# An antibody Fv against Erysipelothrix glutaredoxin

The surface covered by this antibody lay on a glutaredoxin from Erysipelothrix. It consisted mostly of helix, with small and hydrophobic side chains set among charged ones, and was bordered by loops. Structures and binding effects alike came from computer prediction, and none was measured.

The target sequence was: MTKIMMLTQDNCPKCMALKNYLELGLRNKYAEHIEVVKREDDPERFKSIALEHGIMATPVLIGGGEVLVDTNPSKVNAFFEKII

The starting heavy and light variable domains were: VH: EVQLVESGGGLVQPGGSLRLSCAASEFTISSYDMSWVRQAPGKGLEWVSVILSAGNTYYADSVKGRFTISRDSSKNTLYLQMNSLRAEDTAVYYCARLLGHLGAEYWGQGTLVTVSS VL: DIQMTQPPSPLFASVGDRVTITCRASQSVYDQLAWYQQKPGKAPKLLIYKADTLQSGVPSRFSGSGSETEFTLTISSLQPDDFATYYCQQYLLLPWTFGQGTKVEIK

Predicted starting complex, target first:
Amino acid sequence: MTKIMMLTQDNCPKCMALKNYLELGLRNKYAEHIEVVKREDDPERFKSIALEHGIMATPVLIGGGEVLVDTNPSKVNAFFEKII
Amino acid sequence: EVQLVESGGGLVQPGGSLRLSCAASEFTISSYDMSWVRQAPGKGLEWVSVILSAGNTYYADSVKGRFTISRDSSKNTLYLQMNSLRAEDTAVYYCARLLGHLGAEYWGQGTLVTVSS
Amino acid sequence: DIQMTQPPSPLFASVGDRVTITCRASQSVYDQLAWYQQKPGKAPKLLIYKADTLQSGVPSRFSGSGSETEFTLTISSLQPDDFATYYCQQYLLLPWTFGQGTKVEIK
Repeated sequence: MTKIMMLTQDNCPKCMALKNYLELGLRNKYAEHIEVVKREDDPERFKSIALEHGIMATPVLIGGGEVLVDTNPSKVNAFFEKII
Repeated sequence: EVQLVESGGGLVQPGGSLRLSCAASEFTISSYDMSWVRQAPGKGLEWVSVILSAGNTYYADSVKGRFTISRDSSKNTLYLQMNSLRAEDTAVYYCARLLGHLGAEYWGQGTLVTVSS
Repeated sequence: DIQMTQPPSPLFASVGDRVTITCRASQSVYDQLAWYQQKPGKAPKLLIYKADTLQSGVPSRFSGSGSETEFTLTISSLQPDDFATYYCQQYLLLPWTFGQGTKVEIK
């Protein structure tokens, strides 16, 4: 099963918007494919992944050799359709 | 044609309870995301609650803990249980079928709830 | 919460006018915005979703534009049936929120 990492953190309006879109807009279609890496829960793993991919802000979707930084709904749809 | 008919509104004292119903026709209610939206007299629209086809529920902060959205597939009916009612809950309550996440495409005609001493 | 702001009501116009109603979001909602029309005593009617997509059955004189924080509903030539109140609504972030409404009244 192809896995997508979602880097996220607290006090992040765009992170909440992405979460809401995945749940409500995409109706949890991809929930089984997503591993959430939250800065507050696993700071060392979060930092390692962020450094590896040059991540400067959250949220971010990473998978299939792709990194999506601009997580607007249209690009999120395209990202999952390409990789899954 | 798709129709939504709300009922159960009325006059109730603060602290009281009401259950609103929304009878759906021409579609299976559990196959769609369904929402309650309210409008205080002379005021704008306020989202209240949504139940997704999968059963997940979400609420506006102003009603969280007091209102419960639910449905009964055998009666093809959406419900809003309203407890601990306050004067600011006075509104026309609309049920709506959502166009996925893109907005509310079908609306009922609303039922008036008045919370007053 | 994302606040949606519409200009003060009413907006006075005559039949035939080009009417423009604006809506401003307190933070980006991308294109996740709908417009509704509501007449007195009636339920709202969906006009536009995804900022610029016309709902089936809505007259082509209605159009939407904008993205991020600034949105516009345009009625290219106002008809008598168009005197109503118009609401914008974002559906990106819970709680979903509406603007206060802009009432279009006869001049």

Residues are numbered sequentially along each chain, without a standard antibody scheme.

In the starting model, the heavy chain faced target Tyr21, Glu23, Leu24 and Gly25 on a helix and Arg27 in the following loop. The light chain covered target Met16, Ala17 and Asn20, shared Leu24, and reached across to Asn72 and Pro73. Each step made one or two swaps in the incumbent, the best design so far, and was judged against it.

## 1. Light p.Tyr30Trp and p.Leu93Ser

This pair was predicted to be very harmful, and the incumbent stayed. Light Tyr30 in CDR-L1 had rested against target Asn72 and Pro73, and light Leu93 in CDR-L3 against Met16 and Ala17. The variant could not be placed reliably, so its contacts were unknown. Tryptophan may have been too bulky, or serine too small and polar for a hydrophobic patch; neither was tested alone.

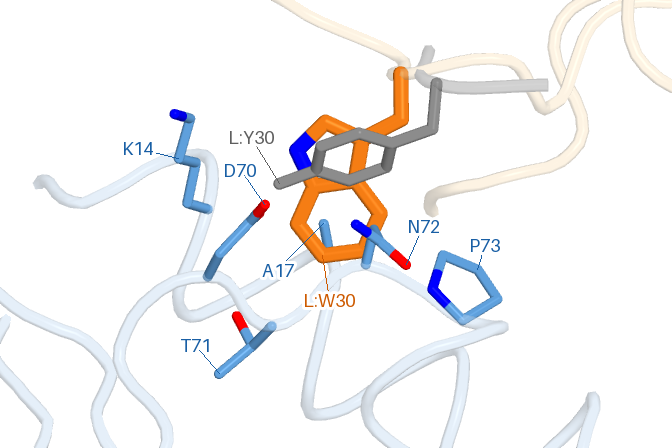
Light p.Tyr30Trp is shown near target Asn72 and Pro73, with the old side chain gray, the new one orange and target residues blue. Dashes in these pictures mark polar contacts in a single prediction; the text counts only contacts that most of the models share.

## 2. Heavy p.Leu52Val

The swap was predicted to be harmless but brought no gain, so it was not kept. In CDR-H2, valine touched target Leu24 as leucine had. Heavy Val50 and Leu102 also met Leu24, and the backbone of heavy Leu98 gained a hydrogen bond to target Arg27. Meanwhile heavy Ser53 lost its bond to Arg27, and heavy His101 left target Tyr21 and Gly25. These gains and losses apparently balanced.

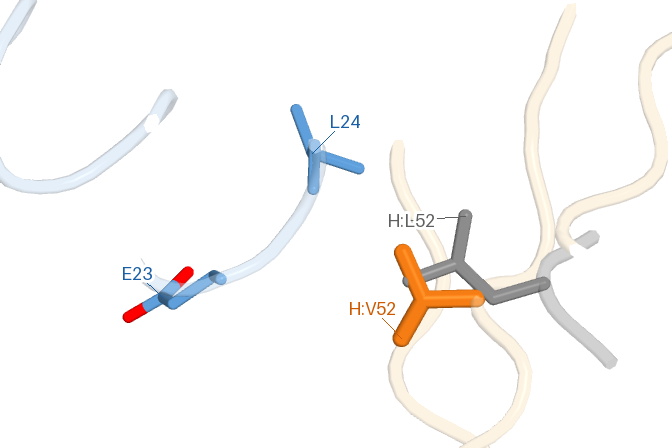
Heavy p.Leu52Val is shown beside target Glu23 and Leu24.

## 3. Heavy p.Leu52Tyr

Tyrosine here gave a much poorer predicted binder and was discarded. The leucine's contact with target Leu24 gave way to a model with no trustworthy binding position. Since leucine and valine both fitted, the space probably suited a modest aliphatic group better than a large ring with a hydroxyl.

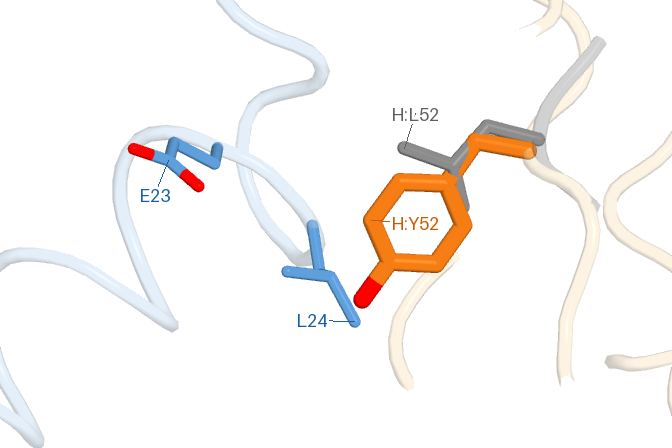
Heavy p.Leu52Tyr is laid onto the earlier design's pose near target Glu23 and Leu24.

## 4. Light p.Tyr30Glu

This swap was predicted to destabilize the complex severely and was dropped. Tyrosine had lain against target Asn72 and Pro73, whereas the glutamate variant had no dependable pose. Aromatic rings stack well on proline, and a flexible, charged side chain was probably a poor substitute. As a lone swap, it showed that the prediction was sensitive to light position 30 itself.

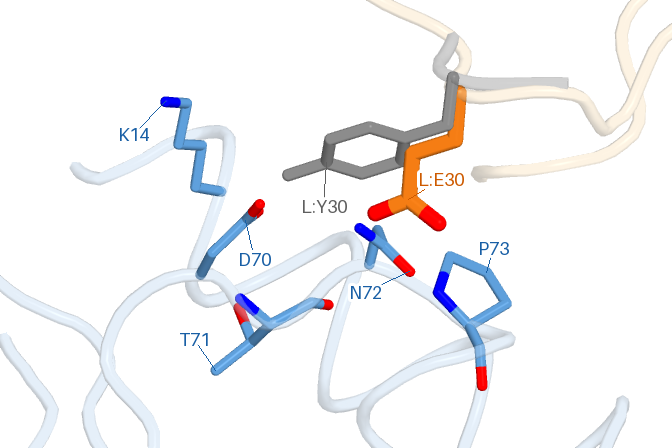
Light p.Tyr30Glu is laid onto the earlier design's pose near target Lys14, Asn72 and Pro73.

## 5. Light p.Leu92His and p.Leu93Met

Together these made a far poorer predicted binder, leaving the incumbent in place. Both CDR-L3 leucines had covered target Ala17, and light Leu93 had also reached Met16. No convincing complex emerged afterward. Histidine brought polarity to a nonpolar contact and methionine added flexibility, but their effects could not be separated.

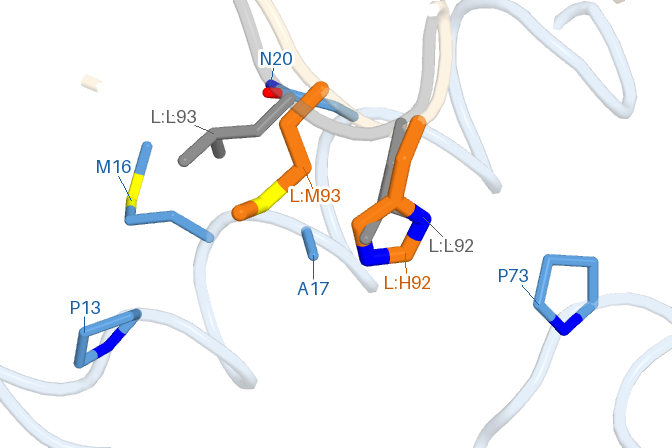
Light p.Leu92His and p.Leu93Met are laid onto the earlier design's pose near target Met16, Ala17 and Asn20.

## 6. Heavy p.Tyr58Lys and light p.Leu92Pro

The combination was predicted to be highly harmful and was set aside. Heavy Tyr58 in CDR-H2 had both hydrogen-bonded to target Glu23 and leaned on Leu24, while light Leu92 had touched Ala17. The variant's placement was too uncertain to read. Lysine could in principle pair with glutamate but offers no flat ring for packing, and proline may have distorted CDR-L3.

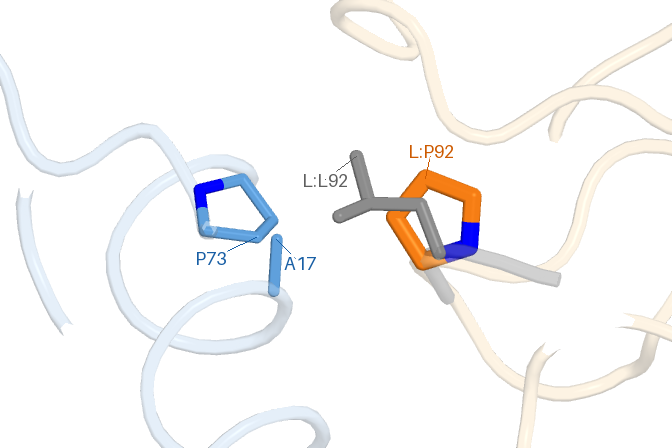
Light p.Leu92Pro is shown near target Ala17 and Pro73.

## 7. Heavy p.His101Trp and light p.Gln27Tyr

These swaps were predicted to destabilize the complex greatly, and neither was retained. Heavy His101 in CDR-H3 had sat against target Tyr21, Leu24 and Gly25, while light Gln27 in CDR-L1 had only grazed Pro13. With two larger rings, the antibody found no reliable position. Crowding by tryptophan against the helix was plausible, though the tyrosine could also have contributed.

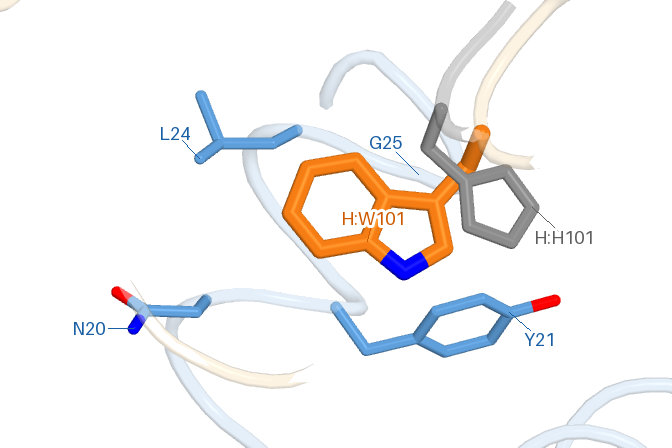
Heavy p.His101Trp is shown near target Asn20, Tyr21, Leu24 and Gly25.

## 8. Light p.Leu93Ile and p.Leu94Val

This pair was predicted to be helpful, and the variant became the incumbent. Light Ile93 stayed on target Ala17 but no longer reached Met16. Light Val94 kept the backbone hydrogen bond to target Asn20 while giving up the leucine's packing on Asn20 and Leu24.

The lost contacts did not explain the gain. Both new residues are beta-branched, which restricts backbone conformation and may have steadied CDR-L3, but neither could be credited alone.

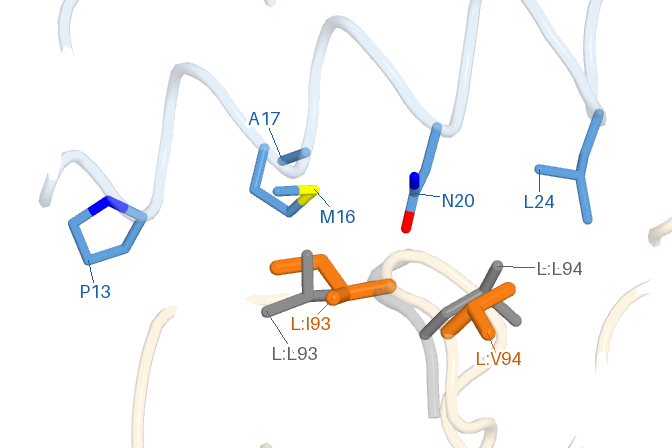
Light p.Leu93Ile and p.Leu94Val are shown near target Met16, Ala17, Asn20 and Leu24.

## 9. Light p.Tyr30Arg and p.Leu92Pro

The result was a much poorer predicted binder, so the incumbent held. Light Tyr30 had covered target Asn72 and Pro73, and light Leu92 had covered Ala17; the variant yielded no credible arrangement. Losing the ring may have sufficed, as step 4 suggested, but proline had also appeared in the unfavorable pair of step 6.

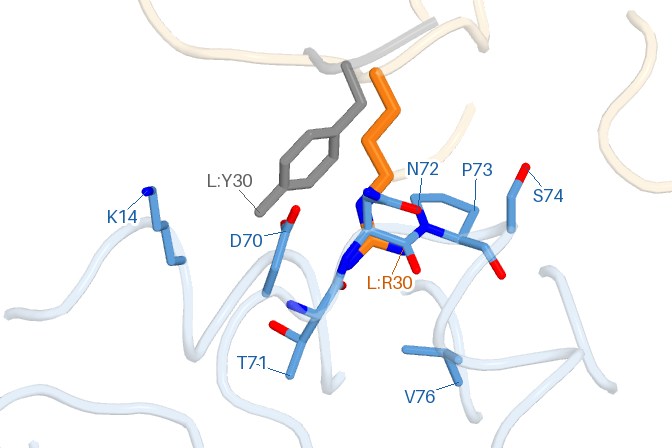
Light p.Tyr30Arg is laid onto the earlier design's pose near target Asp70, Asn72 and Pro73.

## 10. Heavy p.Asp33Thr and light p.Tyr30Thr

Two threonines were predicted to do great harm and were rejected. Heavy Asp33 in CDR-H1 had formed a salt bridge with target Arg27, and light Tyr30 had met Asn72 and Pro73. The new complex could not be modelled with confidence. Threonine supplies neither a negative charge nor a broad ring, so either side of the interface, or both, may have suffered.

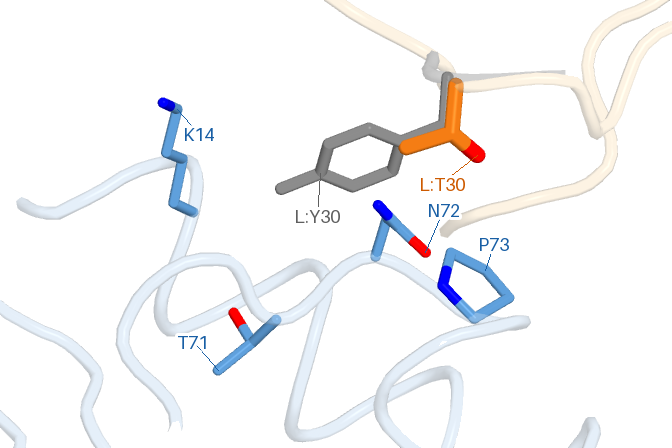
Light p.Tyr30Thr is laid onto the earlier design's pose near target Thr71, Asn72 and Pro73.

## 11. Light p.Gln27Glu

Glutamate was predicted to be harmless, with no real benefit, and the incumbent kept glutamine. Both side chains merely brushed target Pro13. At this edge of the interface, a similarly sized residue could probably keep its new charge in solvent.

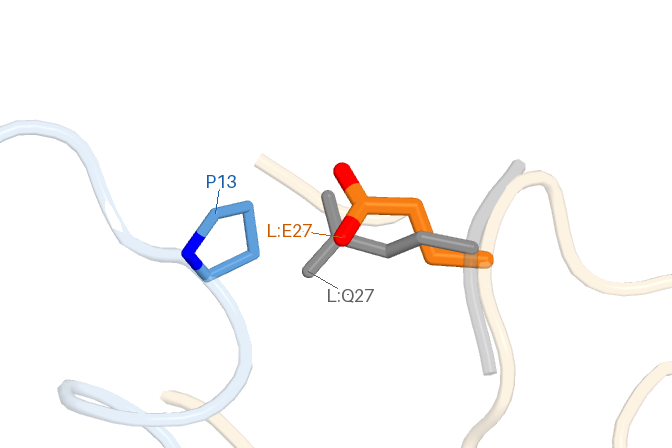
Light p.Gln27Glu is shown beside target Pro13.

## 12. Heavy p.Gly103Pro

This swap was predicted to stabilize the complex greatly and was carried into a new incumbent. Neither glycine nor proline at this CDR-H3 position made a consistent target contact. Nearby, heavy Leu102 gained packing on target Leu24, and heavy His101 lost touch with Gly25.

The effect therefore seemed indirect. Glycine allows the most backbone freedom and proline the least, so the swap may have held the loop in a shape that presented heavy Leu102 to the helix.

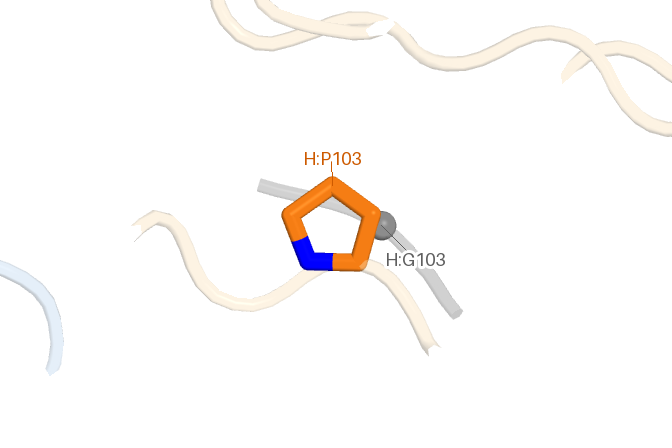
Heavy p.Gly103Pro is shown with no target residue close enough to be drawn.

## 13. Heavy p.Gly100Arg

Arginine gave neither a better nor a poorer predicted binder and was not adopted. Before and after, this CDR-H3 position hydrogen-bonded to target Arg27 through its backbone. Such a bond needs no particular side chain, which probably explained why even a long, positive one was tolerated.

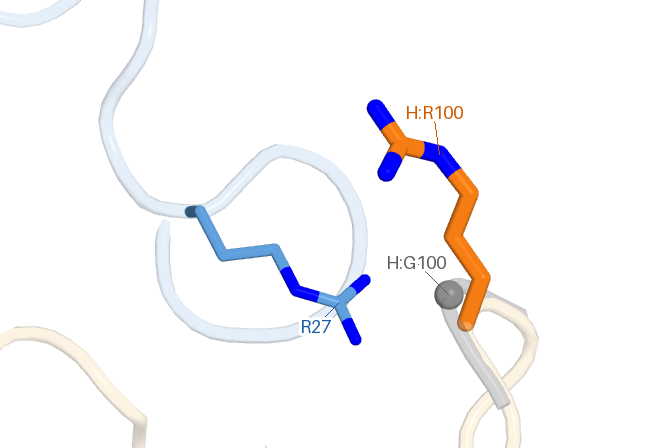
Heavy p.Gly100Arg is shown beside target Arg27.

## 14. Light p.Tyr30Arg and p.Ile93Leu

The pair was predicted to destabilize the complex sharply, and the incumbent remained. Light Tyr30 had contacted target Asn72 and Pro73, and light Ile93 had contacted Ala17; the variant had no secure placement. Because leucine at light 93 had been compatible with the starting complex, arginine was the likelier cause, although it was never tried alone.

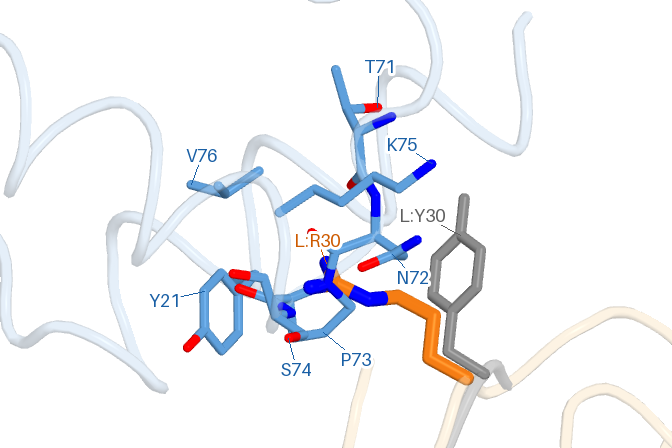
Light p.Tyr30Arg is laid onto the earlier design's pose near target Asn72, Pro73 and Lys75.

## 15. Heavy p.Leu99Met and light p.Thr53Glu

These swaps produced a better predicted binder, which became the incumbent. In CDR-H3, heavy Leu99 had scarcely reached target Arg27, whereas Met99 made a backbone hydrogen bond to it. Heavy Leu102 also gained packing on Arg27. Light position 53 in CDR-L2 had no persistent target contact in either form.

A small shift of CDR-H3 around the arginine could account for the gain, but an indirect contribution from the glutamate could not be excluded.

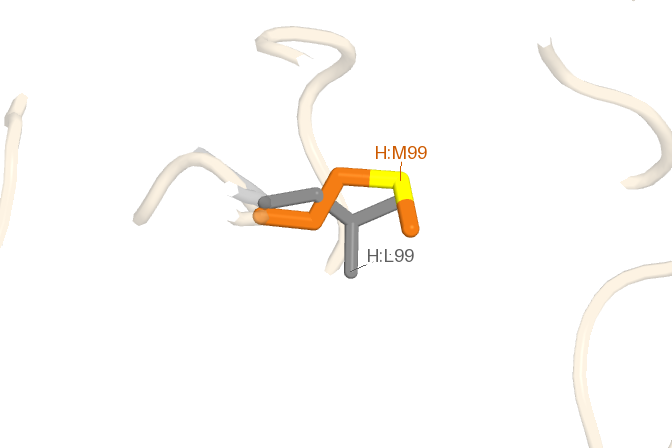
Heavy p.Leu99Met is shown with no target residue close enough to be drawn.

## What the target wanted from a binder

The best design came from step 15. It carried heavy p.Leu99Met and p.Gly103Pro with light p.Thr53Glu, p.Leu93Ile and p.Leu94Val. It was a far better predicted binder than the start, with a confidently modelled interface.

Its sequences were: VH: EVQLVESGGGLVQPGGSLRLSCAASEFTISSYDMSWVRQAPGKGLEWVSVILSAGNTYYADSVKGRFTISRDSSKNTLYLQMNSLRAEDTAVYYCARLMGHLPAEYWGQGTLVTVSS VL: DIQMTQPPSPLFASVGDRVTITCRASQSVYDQLAWYQQKPGKAPKLLIYKADELQSGVPSRFSGSGSETEFTLTISSLQPDDFATYYCQQYLIVPWTFGQGTKVEIK

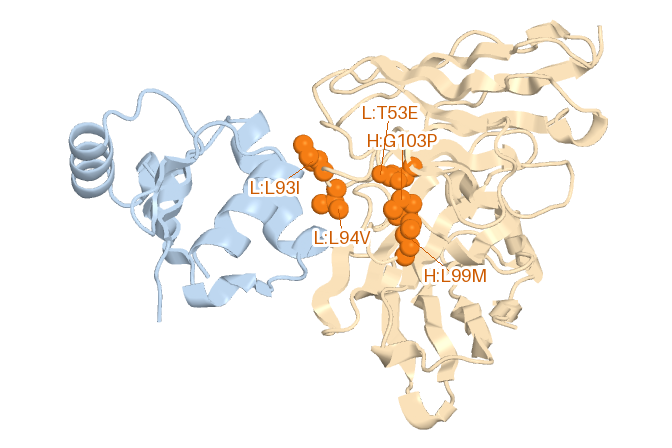
The whole final complex is shown with the target pale blue, the binder pale orange and side chains that differ from the start as orange spheres.

The predictions favored hydrophobic cover for target Leu24, supplied by heavy Leu52, Tyr58 and Leu102 and light Trp96, with heavy Tyr58 also hydrogen-bonding to target Glu23. Target Arg27 was held by the negative charge of heavy Asp33, the backbones of heavy Met99 and Gly100, and packing from heavy Leu102. Proline at heavy 103 was strongly favored, probably for shaping that loop.

On the light chain, the models favored Tyr30 against target Asn72 and Pro73, with Gln32 alongside on Pro73. Aliphatic residues at light 92 and 93 covered target Ala17, and the backbone of light Val94 bonded to Asn20. Glutamate at light 27, arginine at heavy 100 and valine at heavy 52 were tolerated without predicted gain.

The clearest things to avoid were tyrosine at heavy 52 and glutamate at light 30, and every variant lacking light Tyr30 fared much worse. Evidence from paired swaps alone also cautioned against removing heavy Asp33 or Tyr58, enlarging heavy His101, or putting polar residues or proline into the light-chain patch over target Ala17.